# Fitting a nanobody to a thrombospondin type 1 domain protein

A phenylalanine on a β-strand offers a binder both an aromatic ring to lean on and a backbone to pair with. One such residue marks the site on our target, a thrombospondin type 1 domain protein from Strongyloidea.

Target sequence: MGTKMKSDSAWVTWSEWSTCSDECGSCGVRRRTRICLTKFPQCTCSGDSTTIEFCNVEICRYPRTPCCYNFQVSSYYGRFACLENGPFLKRVGVN

Starting nanobody: DVQLVESGGGLVQPGGSLRLSCAASGRTSSTDIMGWFRQAPGKEREFVVAIIGTISLSDAVSLEGRFTISRDNAKNTVYLQINSLRPEDTAVYYCASGPPRSGRRISPSGGFYYWGQGTLVTVSS

This is the structural model for those sequences.
């Protein structure tokens, strides 16, 4: 039976976030988990049991590249940060 | 657009192993998260495992280390190694790519944008 019965299942509170797997550049990830409590084993909760987030957004220092993945150096609350899209990229003419 | 093509499914005996492949083509990025889902008959599709860069992401409660994802960036292909197969692993396995990011957060179960056609894995004695 794959149909969720709303009254027979509920998420517990999210765990604390794990420590970040890297220190800069949005290069690391952190995760938290939760458990679906069901009255019947065939019932499920909707939504994710794990949430993942890139973390430590400050740019990396030389000799590391400032940002990992496709994150770009941007201005964020008066500091440089590695974000998905930002005005710094437009200023330097990168596509 | 991204196209995903799964392969490697089939009939296996309990206790056996199987390796699924997912070849990606089109406008792909090394920063795309890629993952595997499965859907057993009469059940909702469930998250199995995902990979971003070299970091694998799994639901440890449901998998007990039997499912391993890997990526070959040169071939633009991800693999799912399934060990110690059990009858309850019988399902259609889907490859997925490119979950929408809300800033830096990833929602594996509902966030993937591109999906393959699926490959059937049947575990029976």
């Amino acid at each position: 039976m794959g149909t969720k019965m709303k009254s027979d299942s509920a998420w517990v509170t999210w765990s604390e976030w794990s420590t970040c797997s890297d220190e800069c550049g949005s290069c690391g990830v952190r995760r938290r988990t939760r458990i679906c409590l069901t009255k019947f084993p065939q019932c499920t909760c909707s939504g994710d049991s794990t949430t993942i987030e890139f973390c430590n957004v400050e740019i990396c220092r030389y000799p590391r590249t400032p940002c990992c993945y496709n994150f770009q150096v941007s201005s964020y609350y008066g500091r440089f940060a590695c974000l998905e899209n930002g005005p710094f990229l437009k200023r330097v003419g990168v596509n | 657009d991204v196209q995903l093509v799964e392969s490697g499914g089939g009939l296996v005996q309990p206790g056996g192993s199987l390796r699924l492949s997912c070849a990606a083509s089109g406008r792909t990025s090394s920063t795309d998260i890629m993952g595997w889902f499965r859907q057993a008959p009469g059940k909702e599709r469930e998250f199995v495992v995902a990979i971003i860069g070299t970091i694998s992401l799994s639901d440890a409660v449901s998998l007990e280390g039997r499912f391993t994802i890997s990526r070959d960036n040169a071939k633009n292909t991800v693999y799912l190694q399934i060990n110690s197969l059990r009858p309850e692993d019988t399902a259609v396995y889907y490859c997925a790519s490119g979950p929408p990011r809300s800033g830096r957060r990833i929602s594996p179960s509902g966030g993937f944008y591109y999906w393959g056609q699926g490959t059937l894995v049947t575990v029976s004695s």

All structures and effects on binding here are computed by a model, not measured. Numbering runs sequentially along each chain and follows no antibody scheme.

The phenylalanine is target Phe54, which the nanobody initially meets with its CDR2 and CDR3 loops. Each mutant is built from, and compared with, the best design so far, called the template.

## 1. I52V

Q: Binder Ile52, in CDR2, rests against target Phe54. What happens when it becomes valine, one carbon smaller?

A: The predicted effect is negative, and the model cannot place the mutant reliably. Valine may be too short to reach the ring. Ile52 stays.

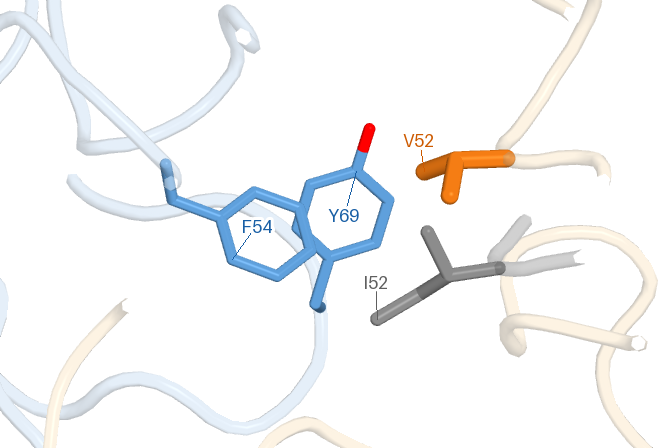
I52V beside target Phe54 and Tyr69, with the old side chain in gray, the new one in orange and target residues in blue. Here and below, any dashes link polar atoms that lie close in one sampled model; some don't hold up in repeat predictions, and the text doesn't count them.

## 2. L57S

Q: Also in CDR2, Leu57 lies against the target's own Ile52. How does serine fare here?

A: This mutation has a negative predicted effect and leaves the binding mode uncertain. A small polar side chain probably cannot cover the target's isoleucine as leucine does. The template is unchanged.

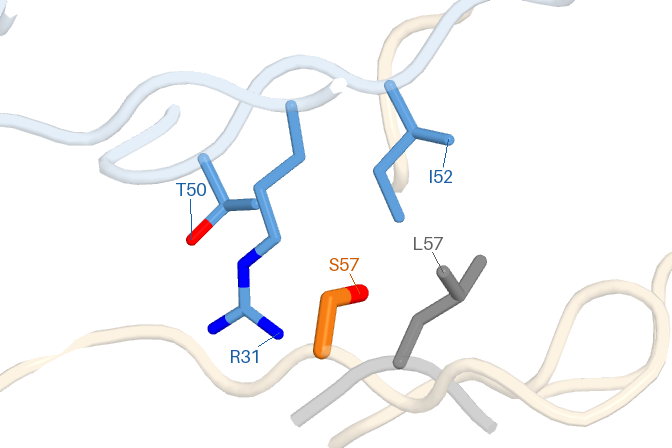
L57S with target Arg31, Thr50 and Ile52.

## 3. G103R

Q: Gly103 in CDR3 only grazes target Glu84. What does arginine do in its place?

A: The predicted effect is strongly positive, and this mutant becomes the template. Arg103 lies against Glu84 and the nanobody shifts. Binder Asp32 now meets target Tyr69, and binder Ser102 hydrogen-bonds to the backbone of target Asn70, while binder Thr31 loses its bond to that residue.

Opposite charges may help, although no salt bridge appears at Arg103. Added contact surface and a less flexible loop are also plausible reasons.

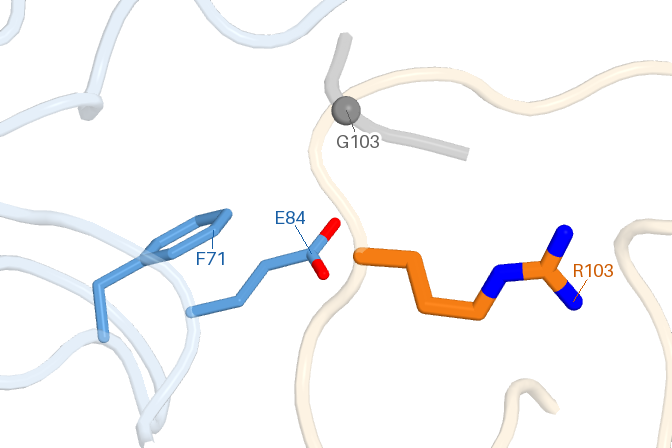
G103R near target Phe71 and Glu84, with the old binder laid onto the new pose.

## 4. T31D

Q: In this template, Thr31 of CDR1 has no persistent contact with the target. Does changing it to aspartate matter?

A: It does: the predicted effect is strongly negative, with no dependable model of the complex. The contacts do not explain why this template responds so badly. Thr31 is retained.

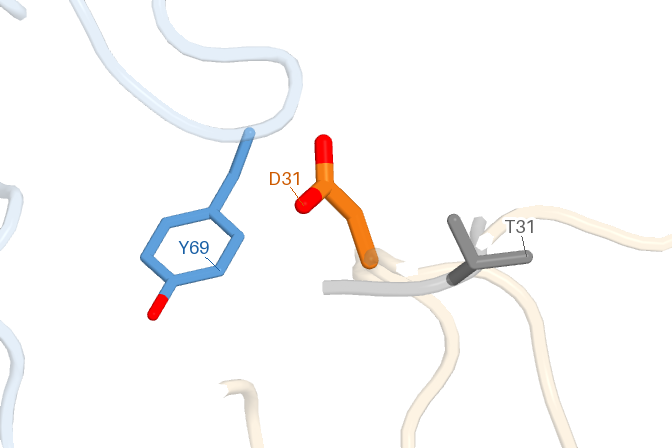
T31D with target Tyr69.

## 5. D32G

Q: The next CDR1 residue, Asp32, touches target Phe54 and Tyr69. What if glycine takes its place?

A: The effect is predicted to be negative, so Asp32 stays. Gly32 hardly reaches either ring, suggesting that the lost packing, or a looser loop, is costly.

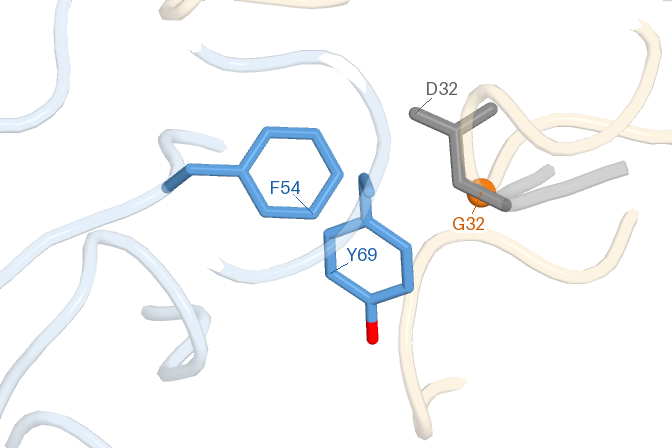
D32G beside target Phe54 and Tyr69.

## 6. G53R/R101P

Q: Gly53 in CDR2 brushes target Val29, Phe54 and Tyr69, while Arg101 in CDR3 leans on target Asn85. What follows from putting arginine at 53 and proline at 101?

A: Together they have a positive predicted effect, and both enter the template. In a shifted pose, Pro101 sits against target Phe54 and Tyr69 and forms a backbone-to-backbone hydrogen bond with Asn70. Arg53 contacts target Tyr69 and makes a salt bridge with Asp22, though it also approaches the like-charged Arg64.

Proline rings often pack well against aromatic rings, which may contribute, but neither mutation can be credited alone.

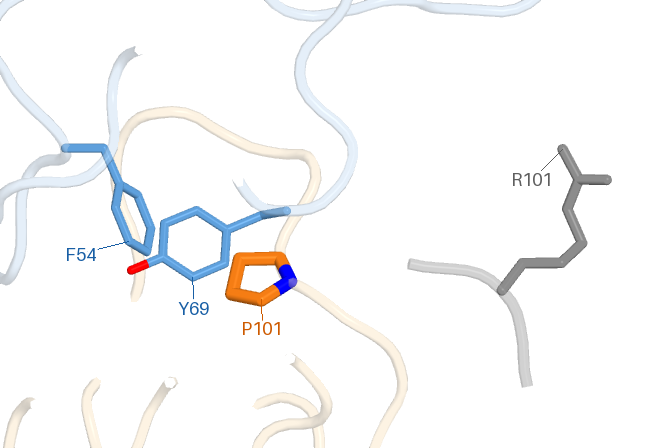
R101P with target Phe54 and Tyr69, the old binder superposed on the new pose.

## 7. R53I

Q: Binder Arg53 now sits among target Asp22, Arg64 and Tyr69. How does uncharged isoleucine compare?

A: Its predicted effect is strongly negative, and no convincing pose emerges. Since both glycine and arginine allow a placement, isoleucine's stiff, β-branched shape may fit poorly, whatever the lost charge contributes. Arg53 remains.

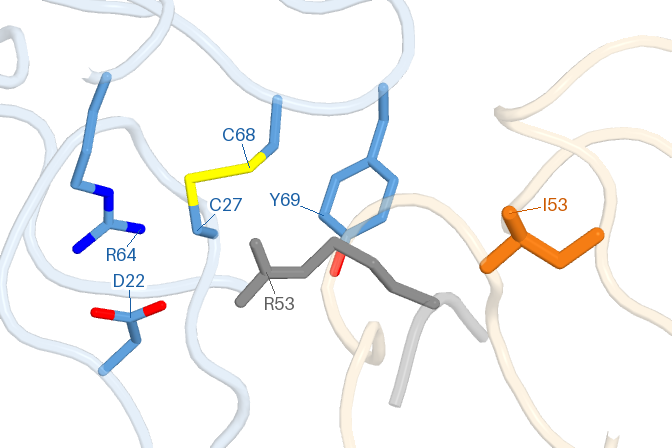
R53I laid onto the earlier pose, among target Asp22, Cys27, Arg64, Cys68 and Tyr69.

## 8. I55L/I106F

Q: Ile55 in CDR2 touches target Val29. Ile106 in CDR3 pairs its backbone with target Ile52 and nestles against that residue and Phe54. What do leucine at 55 and phenylalanine at 106 bring?

A: They bring a strongly negative predicted effect, and neither is kept. Leu55 still touches Val29, and Phe106 keeps its contacts with target Ile52 but loses Phe54. Elsewhere, the salt bridge from binder Arg53 disappears.

An aromatic ring may be too bulky beside the target strand, though the leucine could share the blame.

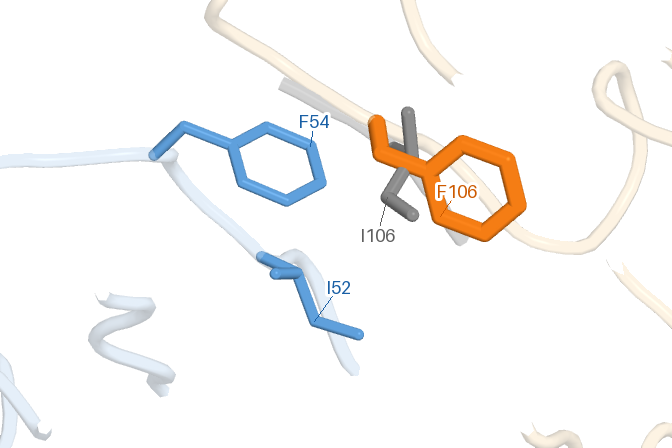
I106F with target Ile52 and Phe54.

## 9. R104I/P108V

Q: In CDR3, Arg104 lies along target Glu53 and Glu84, with hydrogen bonds to Ser26, Phe54, Cys82 and Glu84. Binder Pro108 covers target Thr50 and Ile52. What if they become isoleucine and valine, respectively?

A: The predicted effect is strongly negative, so the template stands. Ile104 keeps its backbone bonds and touches target Phe71 and Glu84, but cannot make arginine's side-chain hydrogen bonds. Val108 retains only target Thr50.

Position 104 may need a long side chain with a polar tip, or the loop may depend on its proline. This pair cannot separate the two ideas.

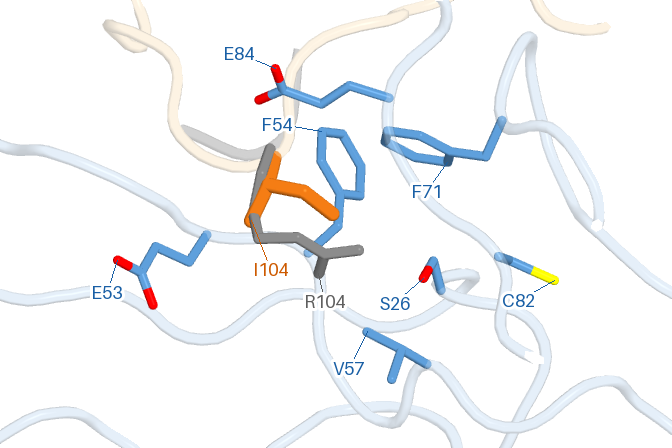
R104I among target Ser26, Glu53, Phe54, Val57, Phe71, Cys82 and Glu84.

## 10. S56Q/L57G

Q: In CDR2, Ser56 makes only faint contact with target Arg31, and Leu57 still rests on target Ile52. What comes of glutamine at 56 with glycine at 57?

A: A large negative effect is predicted, and both are discarded. The nanobody adopts a different pose, with Gln56 against target Val92 and Gly57 lacking a steady partner. Taken with L57S, this suggests that leucine helps anchor CDR2, although glutamine's part is not isolated.

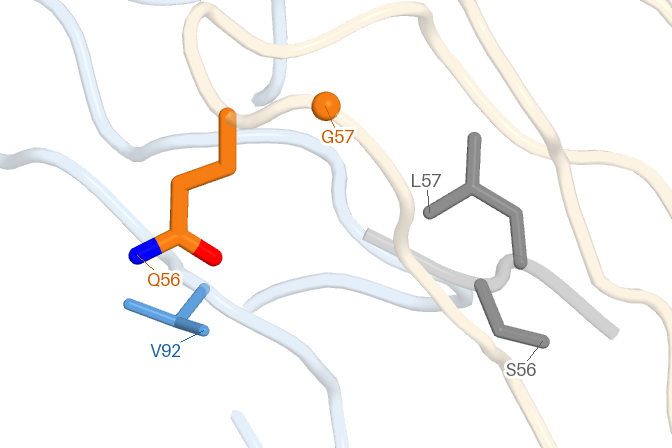
S56Q/L57G with target Val92, the old binder laid onto the new pose.

## 11. T31D

Q: Since G53R/R101P, binder Thr31 has been in contact with target Tyr69. What does aspartate do in this setting?

A: Here the predicted effect is positive, and Asp31 joins the template. It keeps the Tyr69 contact, and binder Ile52 gains packing against target Phe54. Binder Arg53 loses both its salt bridge to target Asp22 and its closeness to Arg64.

The same mutation is strongly negative in mutant 4. The pose shift that comes with G53R/R101P probably gives aspartate more suitable surroundings.

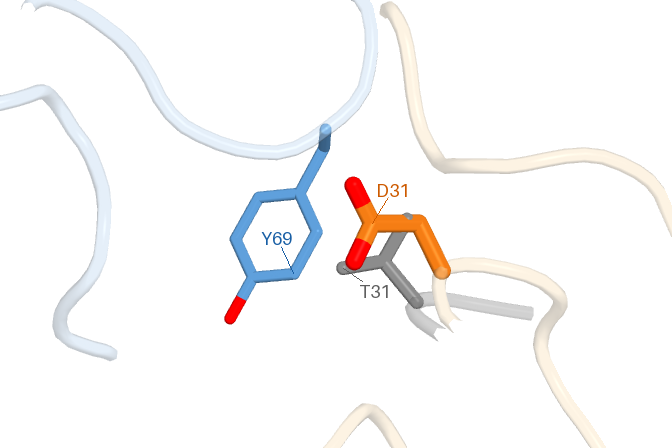
T31D next to target Tyr69.

## 12. I52L/R104Y

Q: Binder Ile52 touches target Phe54 and Tyr69. Binder Arg104 bonds to target Phe54 and Glu84 and now forms a salt bridge with Glu53, close to the like-charged Arg30. How do leucine at 52 and tyrosine at 104 fare?

A: The pair's predicted effect is positive, and both are carried forward. Leu52 touches the same rings. Tyr104 preserves the backbone bonds, settles against target Val57, Phe71, Leu83 and Glu84, and hydrogen-bonds to the backbone of Cys82.

Tyrosine plausibly suits this largely nonpolar patch because its ring covers the surface while its hydroxyl supplies a bond that isoleucine cannot.

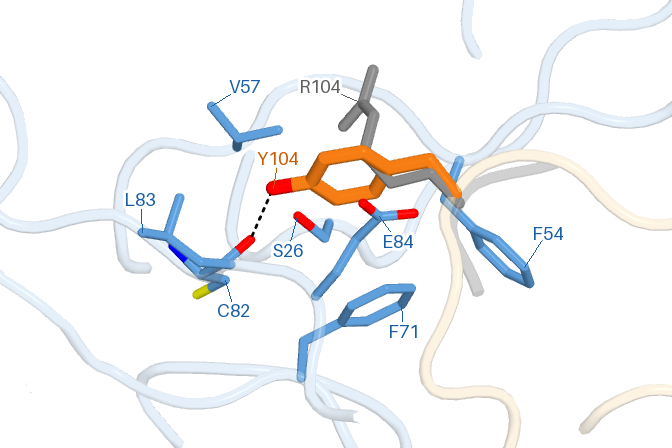
R104Y among target Ser26, Phe54, Val57, Phe71, Cys82, Leu83 and Glu84.

## 13. L52I

Q: Binder Leu52 lies against target Phe54 and Tyr69. What happens if it reverts to isoleucine while Tyr104 stays?

A: The predicted effect is about neutral, and the template keeps leucine. Isoleucine holds on to Tyr69, though not Phe54. Because this mutant isolates R104Y, it points to tyrosine as the source of the previous gain.

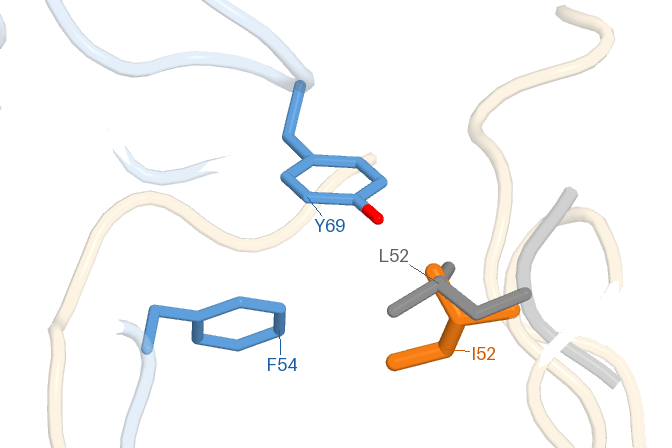
L52I with target Phe54 and Tyr69.

## 14. S58R/R103P

Q: Ser58 in CDR2 just skims target Thr50, and Arg103 in CDR3 rests on target Glu84. What results from arginine at 58 and proline at 103?

A: The predicted effect is strongly negative, with no trustworthy placement, and the template stays. Proline may distort the loop between binder Ser102 and Tyr104, both of which engage the target. The bulky Arg58 could also be responsible.

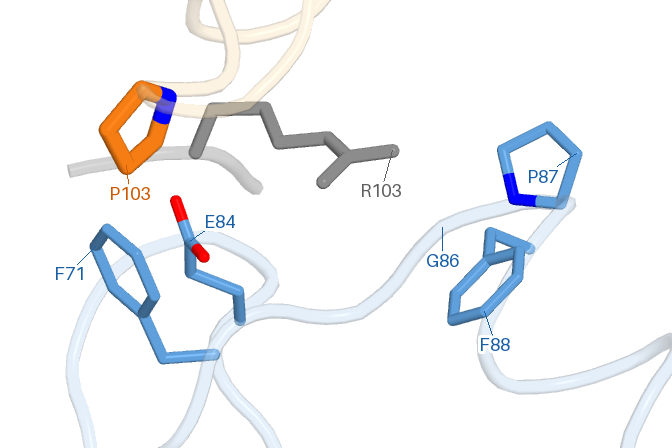
R103P laid onto the earlier pose, near target Phe71, Glu84, Gly86, Pro87 and Phe88.

## 15. S56G

Q: Binder Ser56 now hydrogen-bonds through its backbone to target Arg31. What does glycine change?

A: Very little: the predicted effect is roughly neutral, and serine is kept. Gly56 makes the same bond, so the side chain appears dispensable.

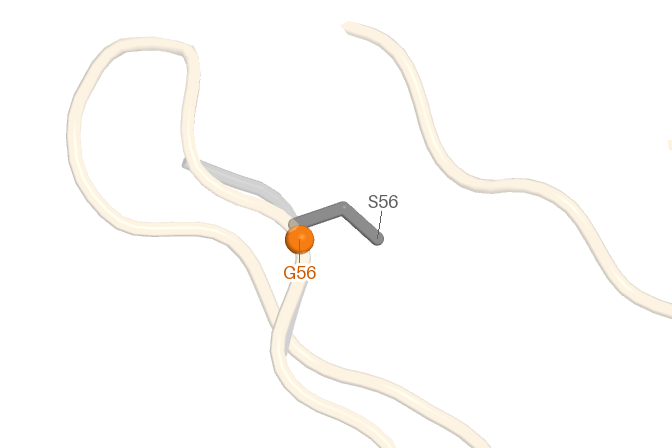
Close-up of S56G on the binder.

## 16. L52P

Q: How does proline fare in place of binder Leu52, against target Phe54 and Tyr69?

A: A strongly negative effect is predicted, and the model finds no reliable arrangement. Proline lacks leucine's reach and its backbone NH, so it may both weaken the packing and deform CDR2. Leu52 stays.

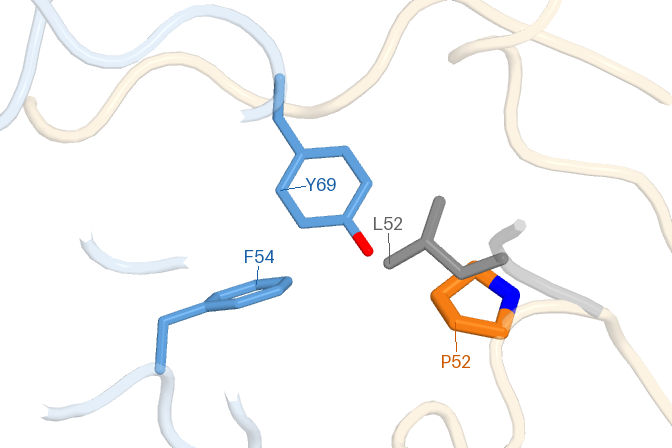
L52P laid onto the earlier pose, beside target Phe54 and Tyr69.

## What this target wants

The best design is mutant 12, which carries T31D/I52L/G53R/R101P/G103R/R104Y. Its interface is confidently modelled, and the predicted effect relative to the start is strongly positive.

Final sequence: DVQLVESGGGLVQPGGSLRLSCAASGRTSSDDIMGWFRQAPGKEREFVVAILRTISLSDAVSLEGRFTISRDNAKNTVYLQINSLRPEDTAVYYCASGPPPSRYRISPSGGFYYWGQGTLVTVSS

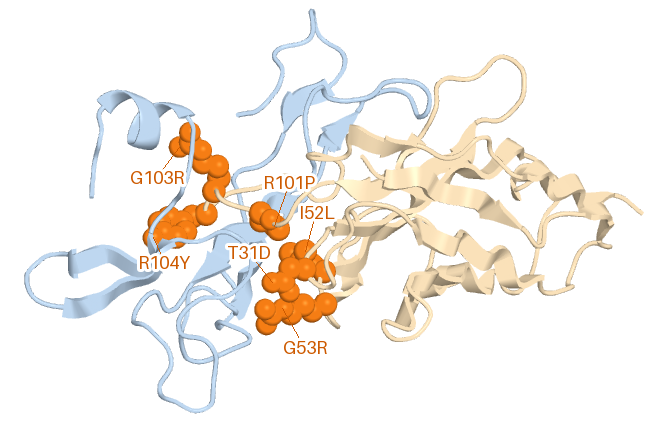
The whole final complex, with the target in pale blue, the binder in pale orange and side chains that differ from the start as orange spheres.

The predictions favor a CDR3 that pairs its backbone with the target's: binder positions 104 and 106 with target Phe54 and Ile52, and positions 101 and 102 with target Asn70 and Asn85. The clearest side-chain preferences there are arginine at 103, against target Glu84, and tyrosine at 104, on the patch formed by target Val57, Phe71 and Leu83.

They also favor covering target Phe54 and Tyr69, using leucine or isoleucine at binder position 52 and the Arg53/Pro101 pair. Aspartate at 31 is favored only with that pair in place. Binder Leu57 appears to provide a nonpolar anchor on target Ile52, whereas position 56 can do without a side chain.

On the binder, the predictions argue against valine or proline at 52, isoleucine at 53, glycine at 32 and small residues at 57. They also favor leaving Ile55, Ser58, Ile106 and Pro108 alone, though that evidence comes only from paired mutations.